# Fitting a helical minibinder to a trafficking protein subunit

A phenylalanine sits beside a proline on a surface loop of the target, a trafficking protein particle complex subunit from *Cafeteria roenbergensis*. This loop, the helix before it and a nearby turn between strands form the site for a 74-residue minibinder.

Target sequence: MAARVDGDIVAVAPLPLIRAVGILSRHKKPLFLKSYVASREAAHQLAMYTAMDGVDALHKDLSIEACGGVARSPFTGLLQLVDDEKTFGWVTGTGIKIFLVTHDRRLHERSVTTLLEALHVAFADAVCGPFTDVDDPSEALGAAFAAKVDAVTAAAADSLPAV

Starting binder: MSREEMIKKGKEVSKKVILKYPDKELVNRFVKSVNYRTQFFIEKGTDKGFDDWLENNLKEFEEGYEKVKKKKSQ

Co-folded model of the target and the binder:
Amino acid sequence: MAARVDGDIVAVAPLPLIRAVGILSRHKKPLFLKSYVASREAAHQLAMYTAMDGVDALHKDLSIEACGGVARSPFTGLLQLVDDEKTFGWVTGTGIKIFLVTHDRRLHERSVTTLLEALHVAFADAVCGPFTDVDDPSEALGAAFAAKVDAVTAAAADSLPAV
Amino acid sequence: MSREEMIKKGKEVSKKVILKYPDKELVNRFVKSVNYRTQFFIEKGTDKGFDDWLENNLKEFEEGYEKVKKKKSQ
């Protein structure tokens, strides 16, 4: 969509399909947030916490013990739809929560899970070094990790829409 | 390789590090990294690259231990 400023047409950059990536520790501490829409960064931070209520509800209702003590899928499905944004989750066996905030269009579930899996790989590669404090990996999740997240999300963006 | 075999291999490597290196903070970080990465492979349902990762992680620990230990002691 284009907008007018002082009689000139100024193109308004379209909002990205992937709006944010967030990671919470097993103790719900924020480990990482990358928002691709600067005006929505505070909303994206809140979205991680509100989506966490959905994760908690899933844990209460899940029969994880019936699956041999390992979650059959780390993918939570859609956790919330707020302000034209969808939030999906990925819960690792060590309790790390990876959240993906996207536009509200129909999405291929397989593309969403593939992206979340790639983000989990990037996280594991960043934090599973021999001298990393895996209980407080903040130093491992700096600019290099953010760049990896950017690369992963950019590679996935065209495959997310269902149509 | 089964999930049980990956866990066993990780524990065997960790045990060697526990017995060989006196700085228990650094040893604990190594052991936790092995546990976290082993769980990663279990969750993906694959053992592809597990042995190579474990060998490299041990090598990096062994090669870096004294340097990192010195930095800790200020």

In the starting complex, binder helix 2 lies along the target from E117 to D135 and also reaches the turn at G93 and T94. Binder helix 3 covers the loop's proline and phenylalanine, P130 and F131. All structures and binding effects described here are computed, not measured, and may be mistaken.

Each candidate is made from the best design so far, called the template, and is compared with it. Mutations are carried forward only when a candidate becomes the new template.

## Around the P130–F131 loop

The first candidate carries S33D, in helix 2, where the binder's serine rests against target C128. The mutation is predicted to be deleterious, and the candidate cannot be placed reliably on the target. A plausible reason is that aspartate brings extra bulk and a charge to a close contact, where it would shed water without finding a positive partner.

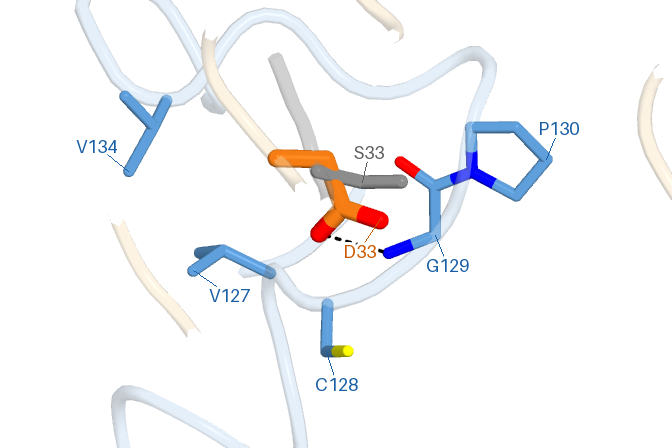
S33D is shown with the old side chain in gray, the new one in orange, and target V127, C128, G129, P130 and V134 in blue. Each close-up shows one of several predicted models, with close polar atoms joined by dashes; only those that persist from model to model count as bonds in the text.

Binder N57, in helix 3, lies against target P130. Replacing it with an aromatic ring, N57F, is predicted to be neutral, so the template stays as it is. The phenylalanine touches target G129 as well as P130. Elsewhere, binder K32 and S33 gain polar contacts with the loop, while binder R29 stops packing against target F131. These gains and losses may roughly cancel.

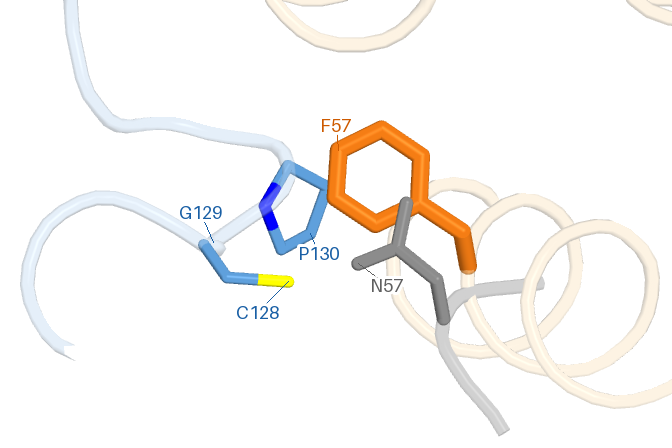
N57F is shown beside target C128, G129 and P130.

Farther along helix 3, V68M lengthens a side chain that contacts target F131. This mutation is expected to enhance affinity, and the candidate becomes the template. M68 keeps the contact, binder L26 now joins it against F131, and binder R37 gains a hydrogen bond to the backbone of target A124. The flexible methionine probably allows a more complete nonpolar enclosure of the target's ring.

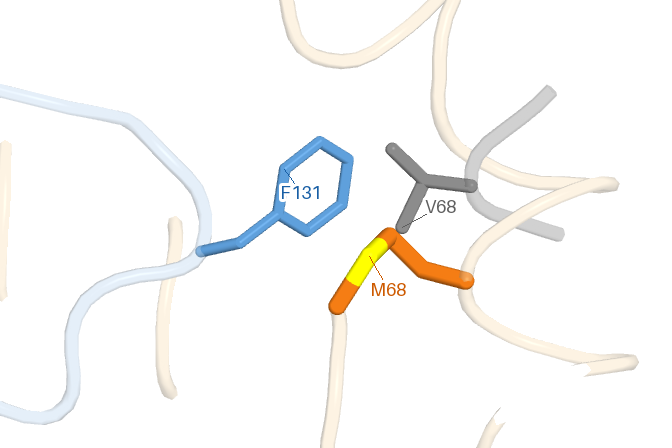
V68M is shown with target F131.

N57S shortens the binder side chain that meets target P130 while keeping it polar. The change is expected to hurt badly, and no dependable binding arrangement emerges. Serine may be too small to cover the proline, which both asparagine and phenylalanine reach.

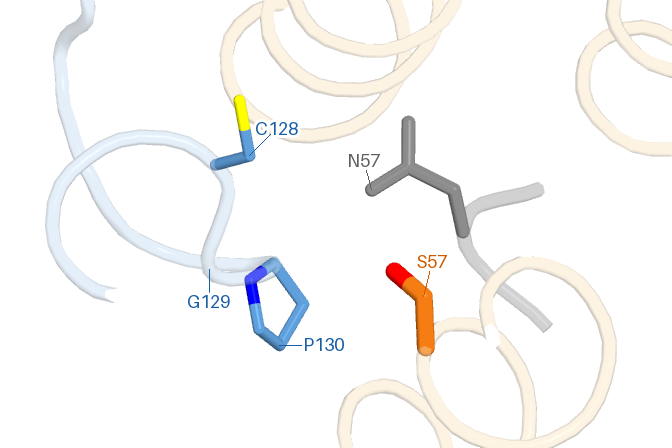
N57S is shown near target C128, G129 and P130.

## Helix 2 between the target's turn and helix

The next candidate combines Y36L, R37K and E43D. In the template, binder Y36 lies among target T94, F123, A124, V127 and V134. Binder R37 forms a salt bridge with target D125 and a hydrogen bond to the A124 backbone, while binder E43 touches target T92 and bonds to the G93 backbone.

Together the mutations are predicted to be strongly deleterious, leaving the binder's position uncertain. Each preserves charge or broadly hydrophobic character, which suggests that shape and reach matter here, but the loss cannot be assigned to any one of them.

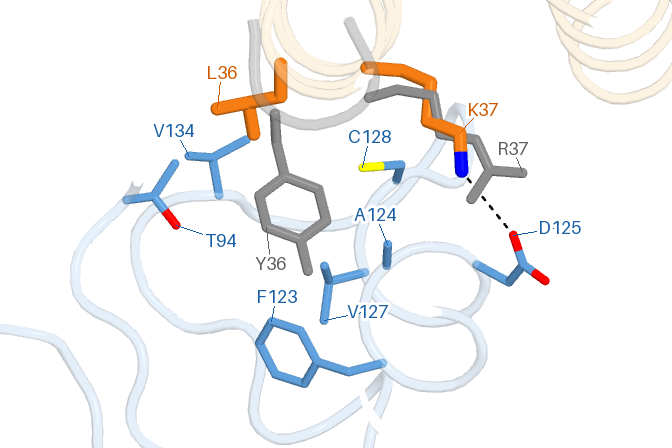
Y36L and R37K are shown among target T94, F123, A124, D125, V127, C128 and V134.

Binder Q39 sits against the target's turn at G93 and T94. Exchanging it for threonine, Q39T, is expected to enhance affinity greatly, and T39 joins M68 in the template. Threonine touches the same residues, but its neighbors adjust. Binder Y36 leaves target F123, A124 and V127 and gains a hydrogen bond to D135, and binder E43 settles against target G93. A compact side chain with less freedom to lose may seat the turn better, although the contacts alone do not explain so large an effect.

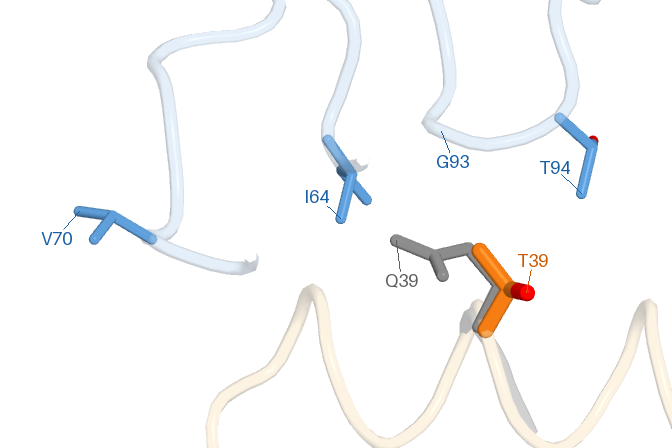
Q39T is shown with target G93, T94, I64 and V70.

Y36F, F40Y and N56D arrive together. Binder Y36 now hydrogen-bonds to target R26 and D135 and touches T94 and V134. Binder F40 lies on target H120, V121 and A124, whereas binder N56 makes no lasting contact with the target.

The combination is predicted to be beneficial, and all three mutations enter the template. F36 gives up the hydroxyl's hydrogen bonds and nestles among target R26, T94, I96 and V134. Y40 keeps H120 and A124 but loses V121, and D56 remains free of steady contact. Closer nonpolar packing at position 36 could account for the gain, though this candidate cannot separate the contributions.

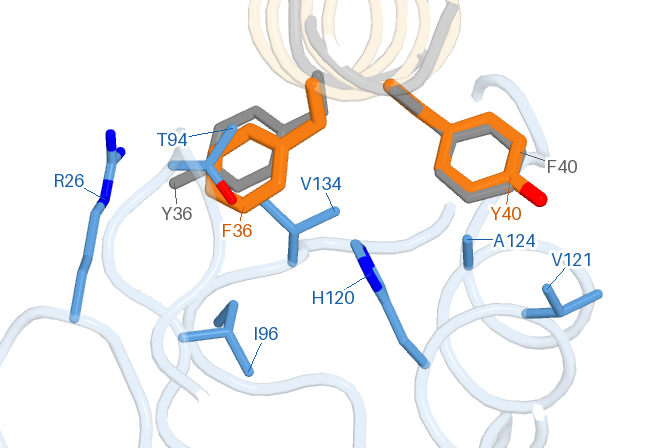
Y36F and F40Y are shown against target R26, T94, I96, H120, V121, A124 and V134.

## The target loop and its flanks

Another candidate joins Y40F with N57M and G64A. Binder Y40 contacts target H120 and A124, N57 contacts P130, and G64 only grazes F131. This set is expected to reduce affinity sharply.

The new side chains all find partners: F40 regains target V121, M57 stays on P130, and A64 meets F131. However, binder F30 loses its packing and its backbone hydrogen bond with P130, binder R29 shifts its packing from F131 to T132, and binder E25 comes near the like-charged target D133. Added bulk on helix 3 may displace the loop, but no single mutation can be blamed.

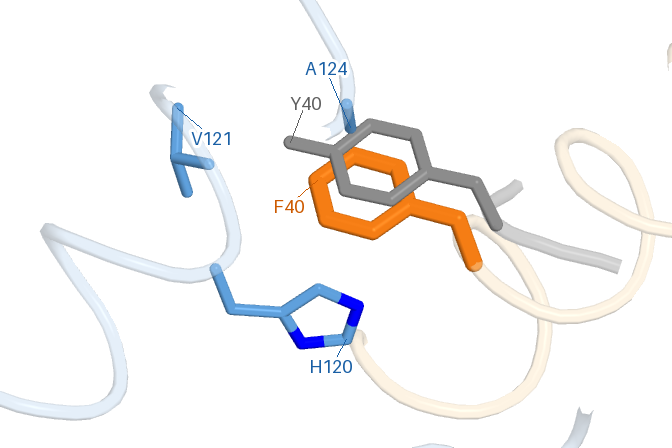
Y40F is shown beside target H120, V121 and A124.

F61Q puts a polar amide in place of a binder ring that spans target P130 and F131. The mutation is predicted to be highly deleterious, and the modelled complex is too uncertain for its contacts to be read. Aromatic rings pack well against both proline and phenylalanine, and glutamine probably cannot supply that broad nonpolar face.

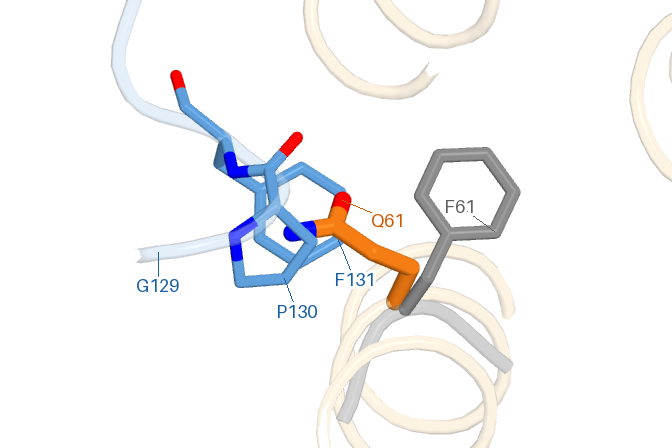
F61Q, overlaid on the template's pose, is shown with target G129, P130 and F131.

Binder K32 has mixed surroundings: it forms salt bridges with target D133 and D135 and touches V134, but also lies near the target's positive R26. Removing its charge with K32L is expected to hurt. Leucine retains only the V134 contact, and binder E43 no longer packs against target G93. Attraction to the aspartates appears to outweigh any repulsion from the arginine.

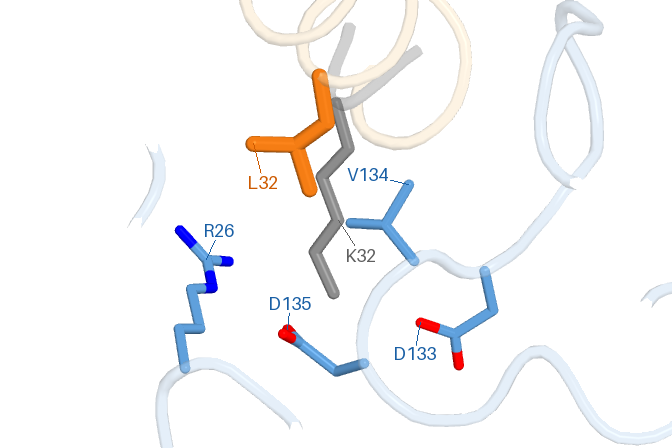
K32L is shown amid target R26, D133, V134 and D135.

N57Q keeps the binder's amide next to target P130 but extends it by one methylene. The result is a large predicted reduction in affinity. Glutamine still touches P130 and even adds a hydrogen bond to the backbone of target C128, so the contacts do not explain the loss. An extra hydrogen bond in a model is not enough to identify a better design.

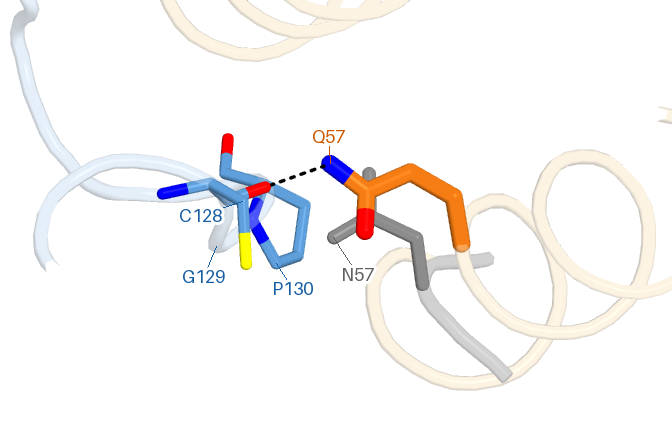
N57Q is shown alongside target C128, G129 and P130.

R37Q, T39I and N57R alter several parts of the interface at once. Binder R37 engages target A124, D125 and C128, T39 sits on G93 and T94, and N57 meets P130. The trio is expected to hurt severely and yields no trustworthy placement. The removal of the charge facing D125, a bulkier group at the turn and a long charged chain beside the proline are all possible causes.

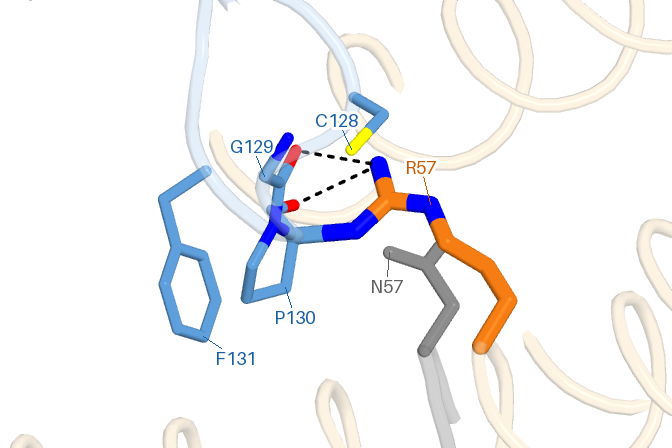
N57R is shown with target C128, G129, P130 and F131.

## The C-terminal end of helix 2

Binder K44 pairs with target E117 in a salt bridge. The candidate with leucine here, K44L, is expected to have much lower affinity. Leucine packs against target E117 and H120 but cannot complement the glutamate's charge. Contacts shift along the helix as well: binder Y40 gains a hydrogen bond to target T94, while binder K32 loses its bridge to D133 and binder F36 loses touch with target R26. The charge pair may therefore help position the whole helix.

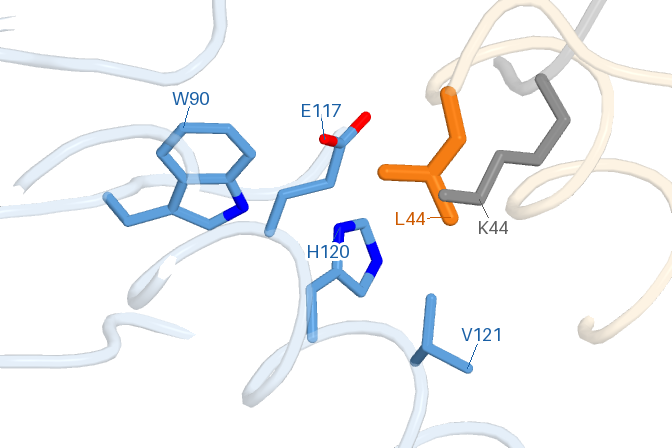
K44L is shown near target W90, E117, H120 and V121.

Next door, binder E43 lies against target G93 and hydrogen-bonds to its backbone. E43D, this time made alone, is predicted to be deleterious. Aspartate preserves the hydrogen bond but packs against target H120 instead of G93. Since the charge is unchanged, the longer reach of glutamate is the likely advantage.

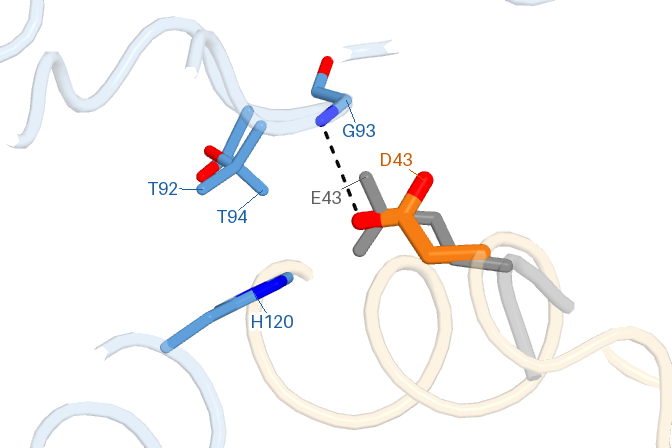
E43D is shown with target T92, G93, T94 and H120.

## The patch around T94, I96 and V134

F36V places a small branched side chain where the binder's ring contacts target R26, T94, I96 and V134. It is expected to reduce affinity substantially. Valine reaches only T94 and V134, and binder K32 also loses its salt bridge with target D133. Hydrophobicity alone seems insufficient when the side chain is too short to span the patch.

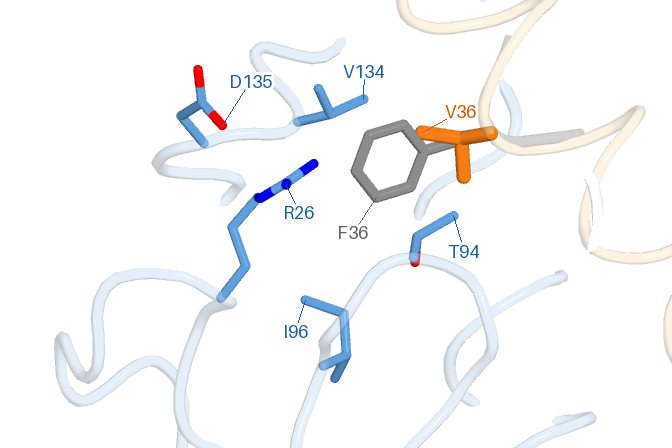
F36V is shown among target R26, T94, I96, V134 and D135.

F36H offers the same patch a smaller, polar ring in place of phenylalanine. This mutation is expected to hurt. Histidine keeps target T94 and V134, adds a hydrogen bond to T94 and touches V127, but it loses target R26 and I96. The predicted penalty is smaller than for valine, perhaps because a flat ring preserves part of the fit.

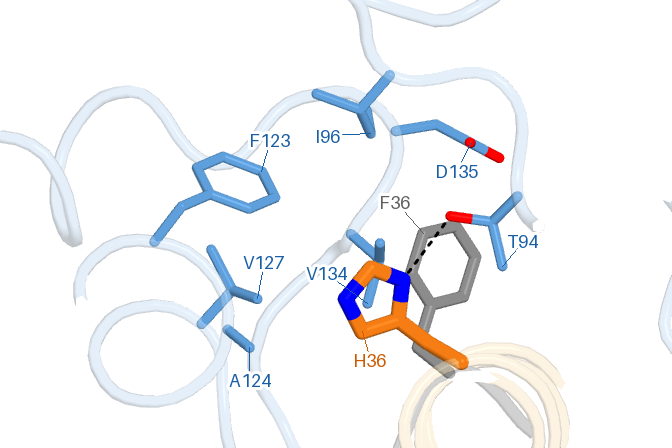
F36H is shown with target T94, I96, V127, V134 and neighboring residues.

F36Y restores the starting tyrosine at this patch while leaving binder Y40 and D56 in place. The reversal is predicted to be deleterious. Tyrosine contacts target T94 and V134 but, like valine and histidine, misses target R26 and I96. Its hydroxyl may keep the ring from settling as closely. Because only position 36 changes, this candidate supports the view that Y36F contributes to the earlier gain from three mutations.

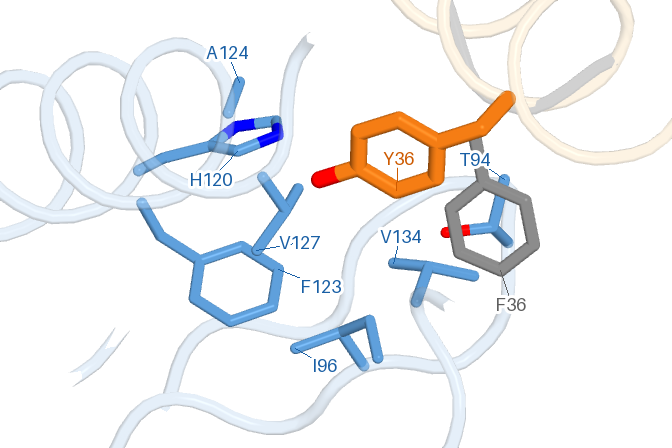
F36Y is shown beside target T94, I96, H120, F123, A124, V127 and V134.

## Helix 2 opposite F131 and D125

Binder L26 is one of the nonpolar side chains around target F131. Enlarging it through L26F is expected to hurt considerably, and the candidate has no well-defined position on the target. With binder F61 and M68 already against F131, there may be no room for another rigid ring.

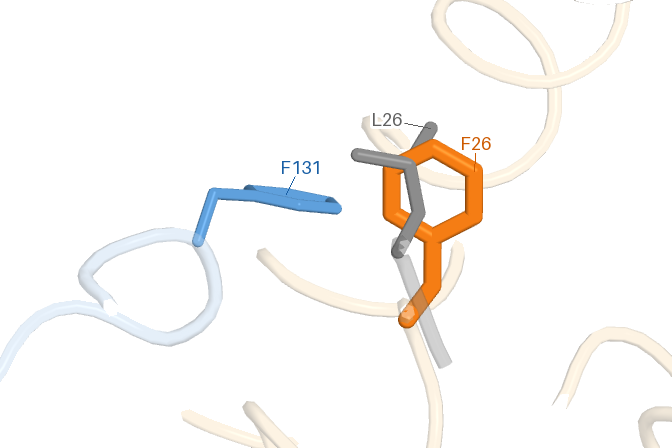
L26F is shown next to target F131.

R37D reverses the charge of the binder residue that bridges to target D125, bonds to the A124 backbone and leans on C128. This is predicted to be strongly deleterious, with no credible bound arrangement. Aspartate is probably too short to replace the arginine's contacts, and it would set a negative charge opposite D125.

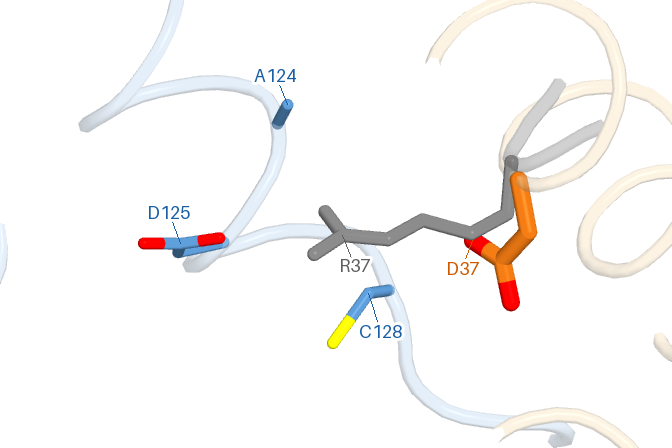
R37D, superimposed on the template's pose, is shown with target A124, D125 and C128.

## The whole interface

The best design is the template carrying Y36F, Q39T, F40Y, N56D and V68M. It is predicted to bind far better than the starting binder, and its interface is modelled with confidence.

Final binder: MSREEMIKKGKEVSKKVILKYPDKELVNRFVKSVNFRTTYFIEKGTDKGFDDWLEDNLKEFEEGYEKMKKKKSQ

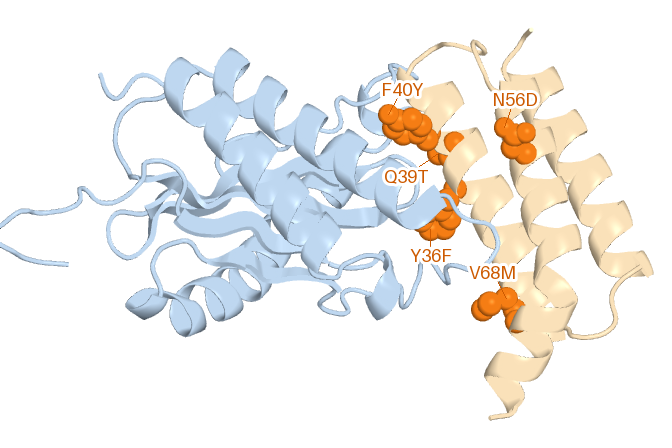
The final complex is shown with the target in pale blue, the binder in pale orange, and side chains that differ from the start as orange spheres.

At the target's P130–F131 loop, the predictions favor a fitted nonpolar cover made of binder L26, F30, F61 and M68, with R29 and F30 hydrogen-bonding to the loop's backbone. Methionine is preferred to valine at 68, while phenylalanine at 26, glutamine at 61 and aspartate at nearby position 33 are best avoided. Position 57 tolerates phenylalanine in the starting design, but neither serine nor glutamine substitutes for asparagine in later templates.

Around the target's G93–T94 turn, the predictions favor threonine at binder position 39, the full length of glutamate at 43, and a phenylalanine at 36 that reaches target I96. Smaller or more polar residues at 36 fare worse. An aromatic ring at 40 covers target H120 and A124, although neither F40Y nor N56D has a demonstrated benefit of its own.

Along the target's acidic residues, the predictions favor long, positive side chains on the binder: K32 facing D133 and D135, R37 facing D125, and K44 facing E117. Removing or reversing these charges is expected to reduce affinity, even where a nonpolar replacement still touches the target.